# Side-chain variants of a nanobody against a Rhodococcus serine recombinase

The target was a serine recombinase from Rhodococcus.

Target sequence, possibly a single domain: MSAATDRQWAVRDAVLRWLLAKTTEGYRSPILDADAIGAEVGWVASPLTRDEVVDASMFLFKENYVTGVPVMGIGIPRPMLTVAGRRVAKAGKPLRYKVDAHEAKVRRHLGGTAGRDIRDDDGGSEVKERMARPVTRR

Starting nanobody, numbered sequentially along the chain: QVQLQESGGGLVQPGGSLRLSCAASGFTSGAYADSWVRQAPGEGREWVSSISGKSGSTYYADSVKGRFTIARDNVKNTLYLLMDSLKSDDTAVYYCARFDFGTSSESWGQGTQVTVSS

In silico complex, binder last:
């Protein structure tokens, strides 16, 4: 079983939160840019790297939270939220808890060899506090 | 597996125009999307533009929006990048790439050099 680190989950949540903010501002498919994302979400840990953001964008794409054109080494350059992505981003809960719950459900049903049903909307859980806090008030 | 071949690069003065072509041959197993990516000397790859095969939607990097146009001719199986108002910052090797949604894999051309002399 491959387990993402706490930082990897925080980056995934940051990219998703950033996309929701940009979409709300009217930018439907903003440019994926680690420096811009870090600045806009108030990232306070070690600076986001390009590779981390690329990997996060591919994770969100595979989970059907993001759509766009994948480009190797760049991720999804102009990511767009899917209906599912917008829903989970608006819930404001940690992605890891929704994915972990889904994987546990699938594993129980099919003995660990199953596809993932992204139509299952259970609202997620408290992941907001895993994301970097903004340095400025919104 | 699809094979991609770029052409149309060359030397041009600032403010000039070029049309890049990317001929696709071979097999794509499902839906796909096409992209242009460039790489200047000593720099990482920079995404330029994409066109979705499903919707035909086009996407551009901010640095080229309004100056570059991506287009696809499905009869000729050819992707184009129409470049206007070229600047020295556009100097790079330009690659075309196709993402095959059926196999979740990507094919790349060999690249074509664009040089904008200042």
């Amino acid at each position: 079983m491959s387990a993402a680190t706490d930082r990897q989950w925080a980056v995934r949540d940051a990219v998703l939160r950033w996309l929701l903010a940009k979409t709300t501002e009217g930018y439907r498919s903003p440019i994926l840019d680690a420096d811009a994302i870090g600045a806009e979400v108030g990232w306070v840990a070690s600076p986001l790297t390009r590779d981390e953001v690329v990997d996060a964008s591919m994770f969100l794409f595979k989970e059907n939270y993001v759509t766009g054109v994948p480009v190797m080494g760049i991720g999804i350059p102009r990511p767009m939220l899917t209906v599912a992505g917008r829903r989970v981003a608006k819930a404001g809960k940690p992605l890891r808890y929704k994915v972990d719950a889904h994987e546990a459900k699938v594993r129980r049903h099919l003995g660990g060899t199953a596809g993932r049903d992204i139509r299952d909307d259970d609202g997620g859980s408290e992941v907001k506090e895993r994301m970097a806090r903004p340095v400025t008030r919104r | 597996q699809v094979q991609l071949q770029e052409s149309g690069g060359g030397l041009v003065q600032p403010g000039g125009s070029l049309r890049l072509s990317c001929a696709a041959s071979g097999f794509t197993s499902g839906a796909y999307a096409d992209s242009w990516v460039r790489q200047a000397p000593g720099e990482g790859r920079e995404w330029v533009s994409s066109i979705s095969g499903k919707s035909g939607s086009t996407y551009y990097a901010d640095s080229v929006k309004g100056r570059f146009t991506i287009a696809r001719d499905n009869v000729k199986n050819t992707l184009y990048l129409l470049m206007d108002s070229l600047k020295s910052d556009d100097t790079a090797v330009y690659y075309c790439a196709r993402f095959d949604f059926g196999t979740s894999s990507e094919s790349w051309g060999q690249g074509t050099q664009v040089t904008v002399s200042s």

All structures and binding outcomes described here came from computational prediction, and none was measured.

## 1. F101Y

In the starting binder, F101 of CDR3 packed against target residues F61 and P70. The edit F101Y added a hydroxyl to its ring. Predicted binding improved, and this variant became the template, the design on which further edits were made.

The binder shifted on the target, and Y101 formed a hydrogen bond to the backbone of target G68 in place of the earlier packing. The gain probably arose because tyrosine could satisfy a main-chain polar group, which phenylalanine could not.

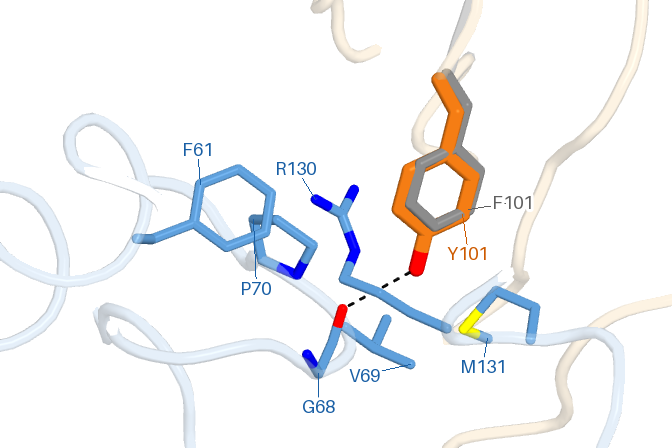
F101Y near target F61, G68 and P70, with the old binder laid onto the new pose, the old side chain gray, the new one orange and target residues blue. Each close-up shows one of several predicted models, with close polar atoms joined by dashes; the text counts only contacts that most of the models share.

## 2. T58W

The edit T58W placed tryptophan at a CDR2 position where threonine had no consistent contact with the target. The variant ranked far worse than the template, and T58 was kept.

No reliable model of the complex emerged, so contacts could not explain the loss. The large indole may have disturbed the neighboring binder residues Y59 and Y60, both of which met target R78.

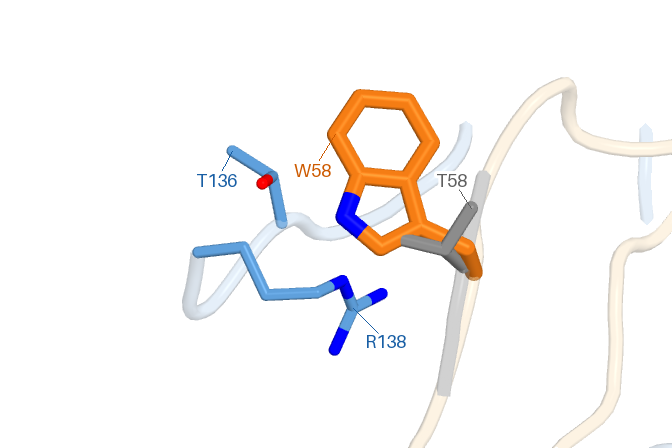
T58W overlaid on the earlier pose, with target T136 and R138.

## 3. F99I

Binder F99, in CDR3, rested against target F61 and P70, and F99I exchanged its ring for a branched aliphatic chain. The edit was predicted to destabilize the complex severely and was dropped.

The binder could no longer be placed with confidence. Hydrophobicity alone was apparently insufficient, perhaps because a flat aromatic face fits against proline and phenylalanine rings better than a branched chain does.

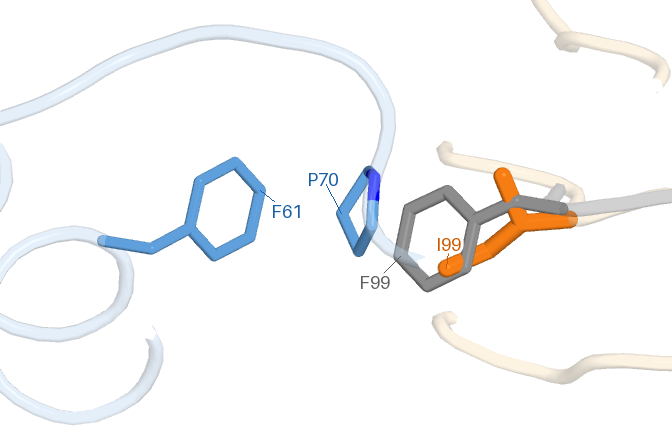
F99I overlaid on the earlier pose, with target F61 and P70.

## 4. A31N

A31 in the binder's CDR1 had no persistent partner on the target, and A31N replaced its methyl group with an amide-bearing side chain. This variant ranked better and became the template, now carrying F101Y+A31N.

N31 found no steady partner either. The pose shifted, and framework residue W47 lost its packing against target I31. These contacts did not account for the gain, although an indirect effect on the shape of CDR1 was possible.

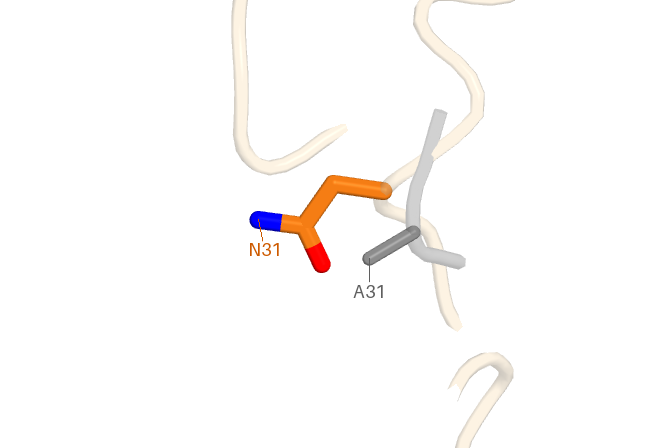
A31N, with no target residue near enough to be drawn.

## 5. E106L

Binder E106, in CDR3, packed against target V71 and M72 and formed a hydrogen bond to the M72 backbone. The edit E106L made this side chain wholly nonpolar. A large predicted loss followed, and the template kept glutamate.

The variant's position on the target was uncertain. Leucine might seem a natural partner for valine and methionine, but its side chain cannot accept a hydrogen bond, and the missing link to the backbone was a likely cause.

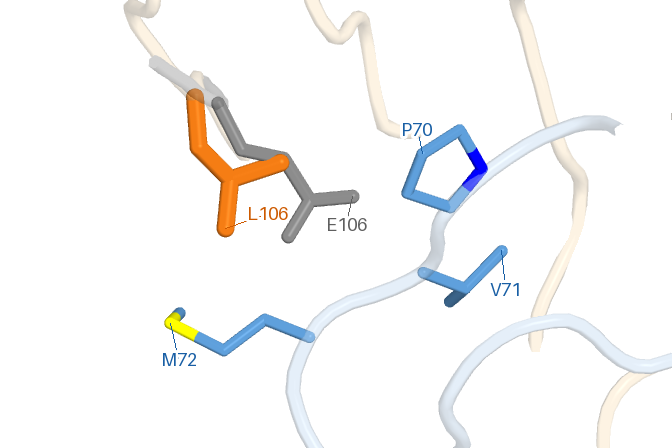
E106L overlaid on the earlier pose, with target P70, V71 and M72.

## 6. F99V

The edit F99V put a small branched residue in place of the binder ring that lay against target F61 and P70. It was expected to reduce affinity sharply and was not carried forward.

Modelling gave no dependable binding arrangement. Valine is shorter than isoleucine and likewise lacks a ring, so it probably could not cover the surface that phenylalanine spanned.

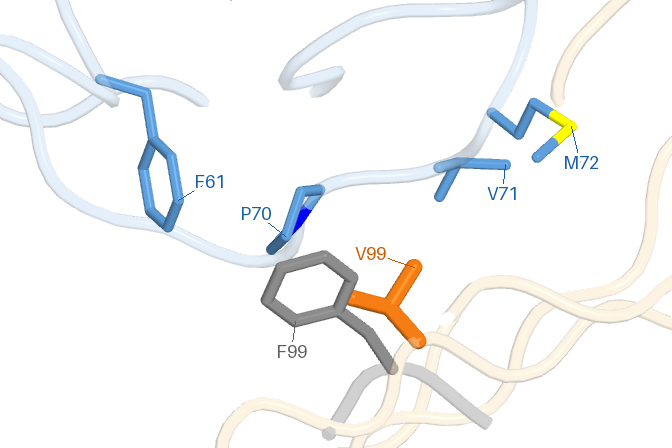
F99V beside target F61, P70, V71 and M72.

## 7. S35D

Binder S35, in CDR1, only grazed target V69 and V71. The edit S35D introduced a carboxylate there. Predicted binding was greatly reduced, and serine stayed.

New contacts could not be assigned with confidence. A charge beside two valines would probably lose hydration without gaining a compensating partner, suggesting that even a lightly touching residue can occupy a demanding site.

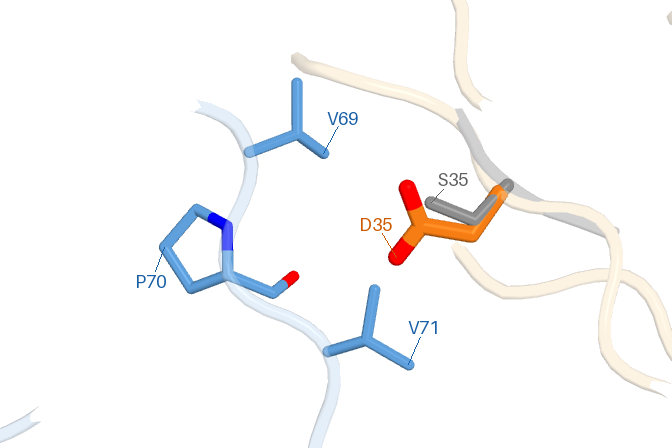
S35D overlaid on the earlier pose, with target V69, P70 and V71.

## 8. Y101R

In the current template, binder Y101 packed against target F61 and P70 as well as hydrogen bonding to the G68 backbone. The edit Y101R substituted a long, positively charged side chain. The variant ranked worse, leaving the template unchanged.

The pose moved, and R101 made only glancing contact with target F61. Arginine can donate hydrogen bonds, yet it reproduced neither the bond to G68 nor the packing on P70, which likely explained the decline.

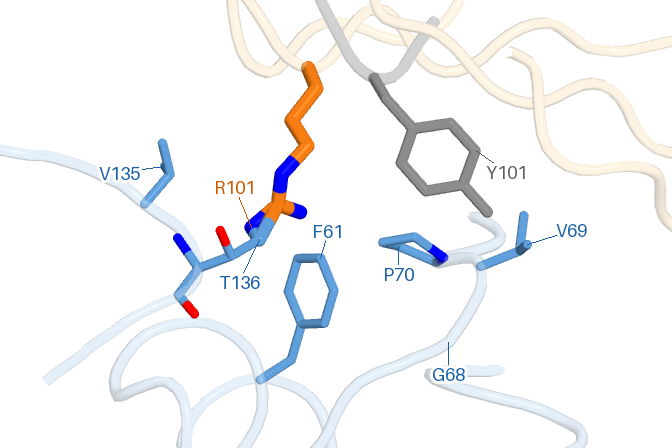
Y101R with target F61, G68, V69, P70, V135 and T136.

## 9. Y101P

With Y101P, proline replaced the same binder tyrosine, the partner of target F61, P70 and G68. The predicted loss was large, and Y101 was retained.

Unlike the arginine variant, this one had no credible pose. Proline offers neither an aromatic face nor a hydroxyl, and its constrained backbone may also have bent CDR3 out of shape.

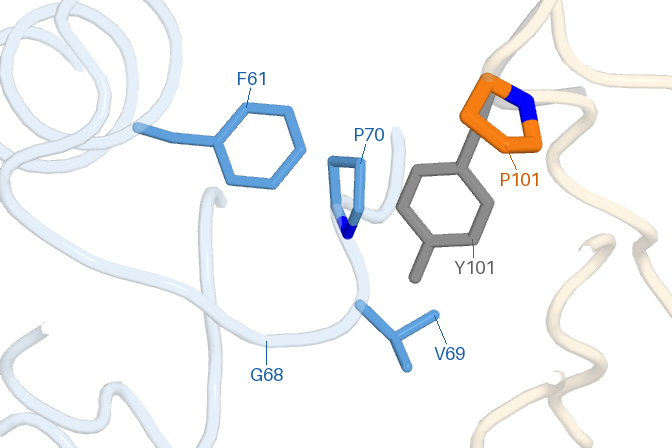
Y101P beside target F61, G68, V69 and P70.

## 10. A33V

The methyl group of binder A33, in CDR1, sat against target V69. The edit A33V enlarged the side chain by two carbons. This variant ranked far below the template and was set aside.

The prediction did not settle on a trustworthy complex. Alanine may already have filled the space beside V69, in which case the added branches would have pushed the two surfaces apart.

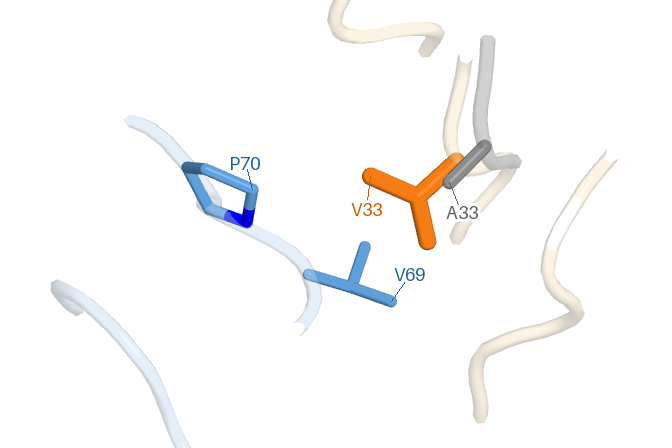
A33V overlaid on the earlier pose, with target V69 and P70.

## 11. S50F

Binder S50, in CDR2, also lay against target V69, and S50F replaced it with a bulky aromatic residue. The edit was predicted to destabilize the complex strongly, so the template stood.

No convincing placement was found for the binder. The ring may have been too large for this site, although loss of the serine hydroxyl could also have contributed.

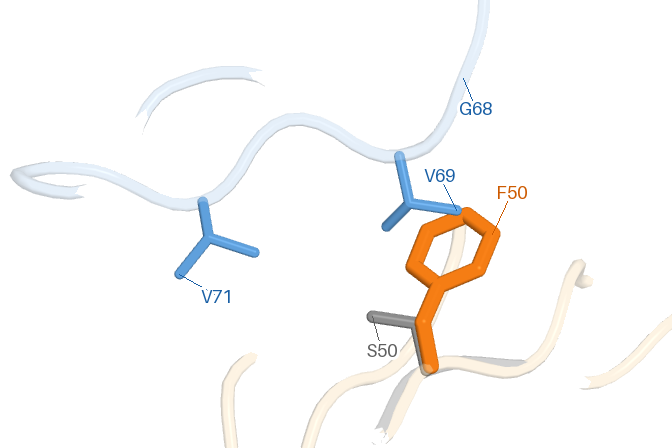
S50F overlaid on the earlier pose, with target G68, V69 and V71.

## 12. E106R

The edit E106R reversed the charge of the binder glutamate that contacted target V71 and M72 and bonded to the M72 backbone. Affinity was expected to fall steeply, and E106 was again kept.

The modelled geometry was too uncertain to interpret. Arginine has an aliphatic stem for packing but, like leucine, has no side-chain acceptor for a backbone NH. Both results pointed to the importance of glutamate's hydrogen bond.

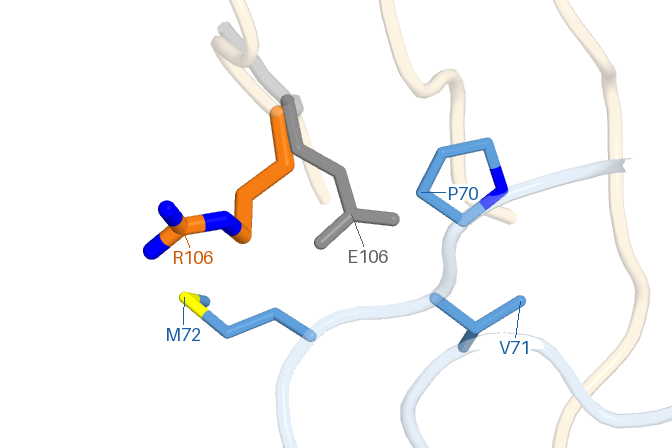
E106R overlaid on the earlier pose, with target P70, V71 and M72.

## 13. S52Q

S52, in the binder's CDR2, made no lasting contact with the target. The edit S52Q lengthened the side chain while keeping it polar and neutral. The result was a predicted gain, and the edit joined the template.

Q52 brushed target G68 and V69. Its longer reach may have extended the interface along this loop, though such light contacts offered only a tentative explanation.

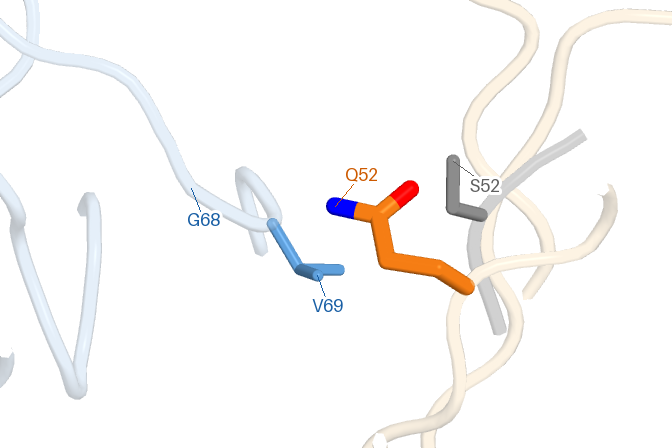
S52Q beside target G68 and V69.

## 14. F99S

In F99S, a small polar residue replaced the binder phenylalanine that packed against target F61 and P70. Predicted binding was much reduced, and F99 remained.

The complex could not be modelled with confidence. Serine presumably left the nonpolar patch uncovered. Together with the isoleucine and valine variants, it suggested that the site needed the size and flat shape of a ring.

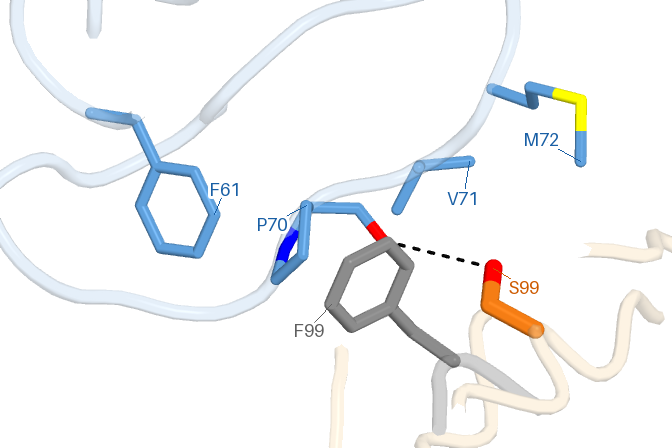
F99S beside target F61, P70, V71 and M72.

## 15. S50V

The edit S50V replaced the binder serine next to target V69 with a compact hydrophobic residue. The variant ranked far worse and was not adopted.

Its binding mode was unresolved. Because valine and phenylalanine both fared badly, the site probably had little spare room or depended on the hydroxyl. These variants could not distinguish the two explanations.

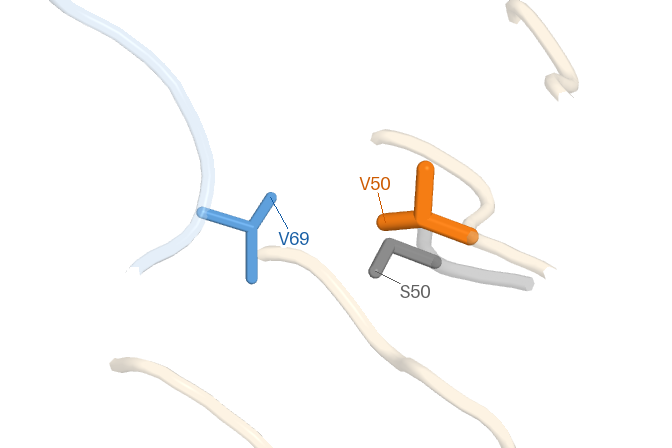
S50V beside target V69.

## The best design and what the predictions favored

The best design carried A31N+S52Q+F101Y. It ranked far better than the starting nanobody, and its interface was predicted with moderate confidence.

Final sequence: QVQLQESGGGLVQPGGSLRLSCAASGFTSGNYADSWVRQAPGEGREWVSSIQGKSGSTYYADSVKGRFTIARDNVKNTLYLLMDSLKSDDTAVYYCARFDYGTSSESWGQGTQVTVSS

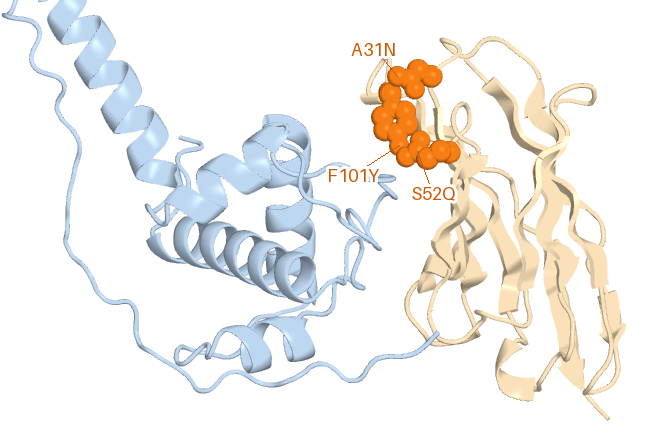
The whole final complex, with the target pale blue, the binder pale orange and the side chains of A31N+S52Q+F101Y as orange spheres.

The predictions favored a binder that recognized both the nonpolar side chains and the backbone of the target loop from G68 to M72. In CDR3, this meant aromatic rings at 99 and 101 against target P70 and the helix residue F61, a tyrosine hydroxyl at 101 for the G68 backbone, and glutamate at 106 for the M72 backbone. Around target V69, the small, uncharged binder residues A33, S35 and S50 were preferred. Neutral amides were favored at binder positions 31 and 52, despite little or no direct contact.

The rest of the modelled interface was not tested by edits. Binder V37 met target I74, binder W47 covered target I74, P77 and R78, and binder W108 touched target V71. Binder Y59 lay against target R78 and M80. R78 also formed a hydrogen bond with the backbone of binder Y60 and a salt bridge with binder D62, with the like charge of binder K65 nearby.

The predictions argued against removing the binder's ring at 99 or 101, replacing the acceptor at 106 with a nonpolar or positive side chain, adding hydrophobic bulk at 33 or 50, and placing a negative charge at 35 or tryptophan at 58. Although the target loop was largely nonpolar, close fit and backbone hydrogen bonds appeared to matter more than added hydrophobicity.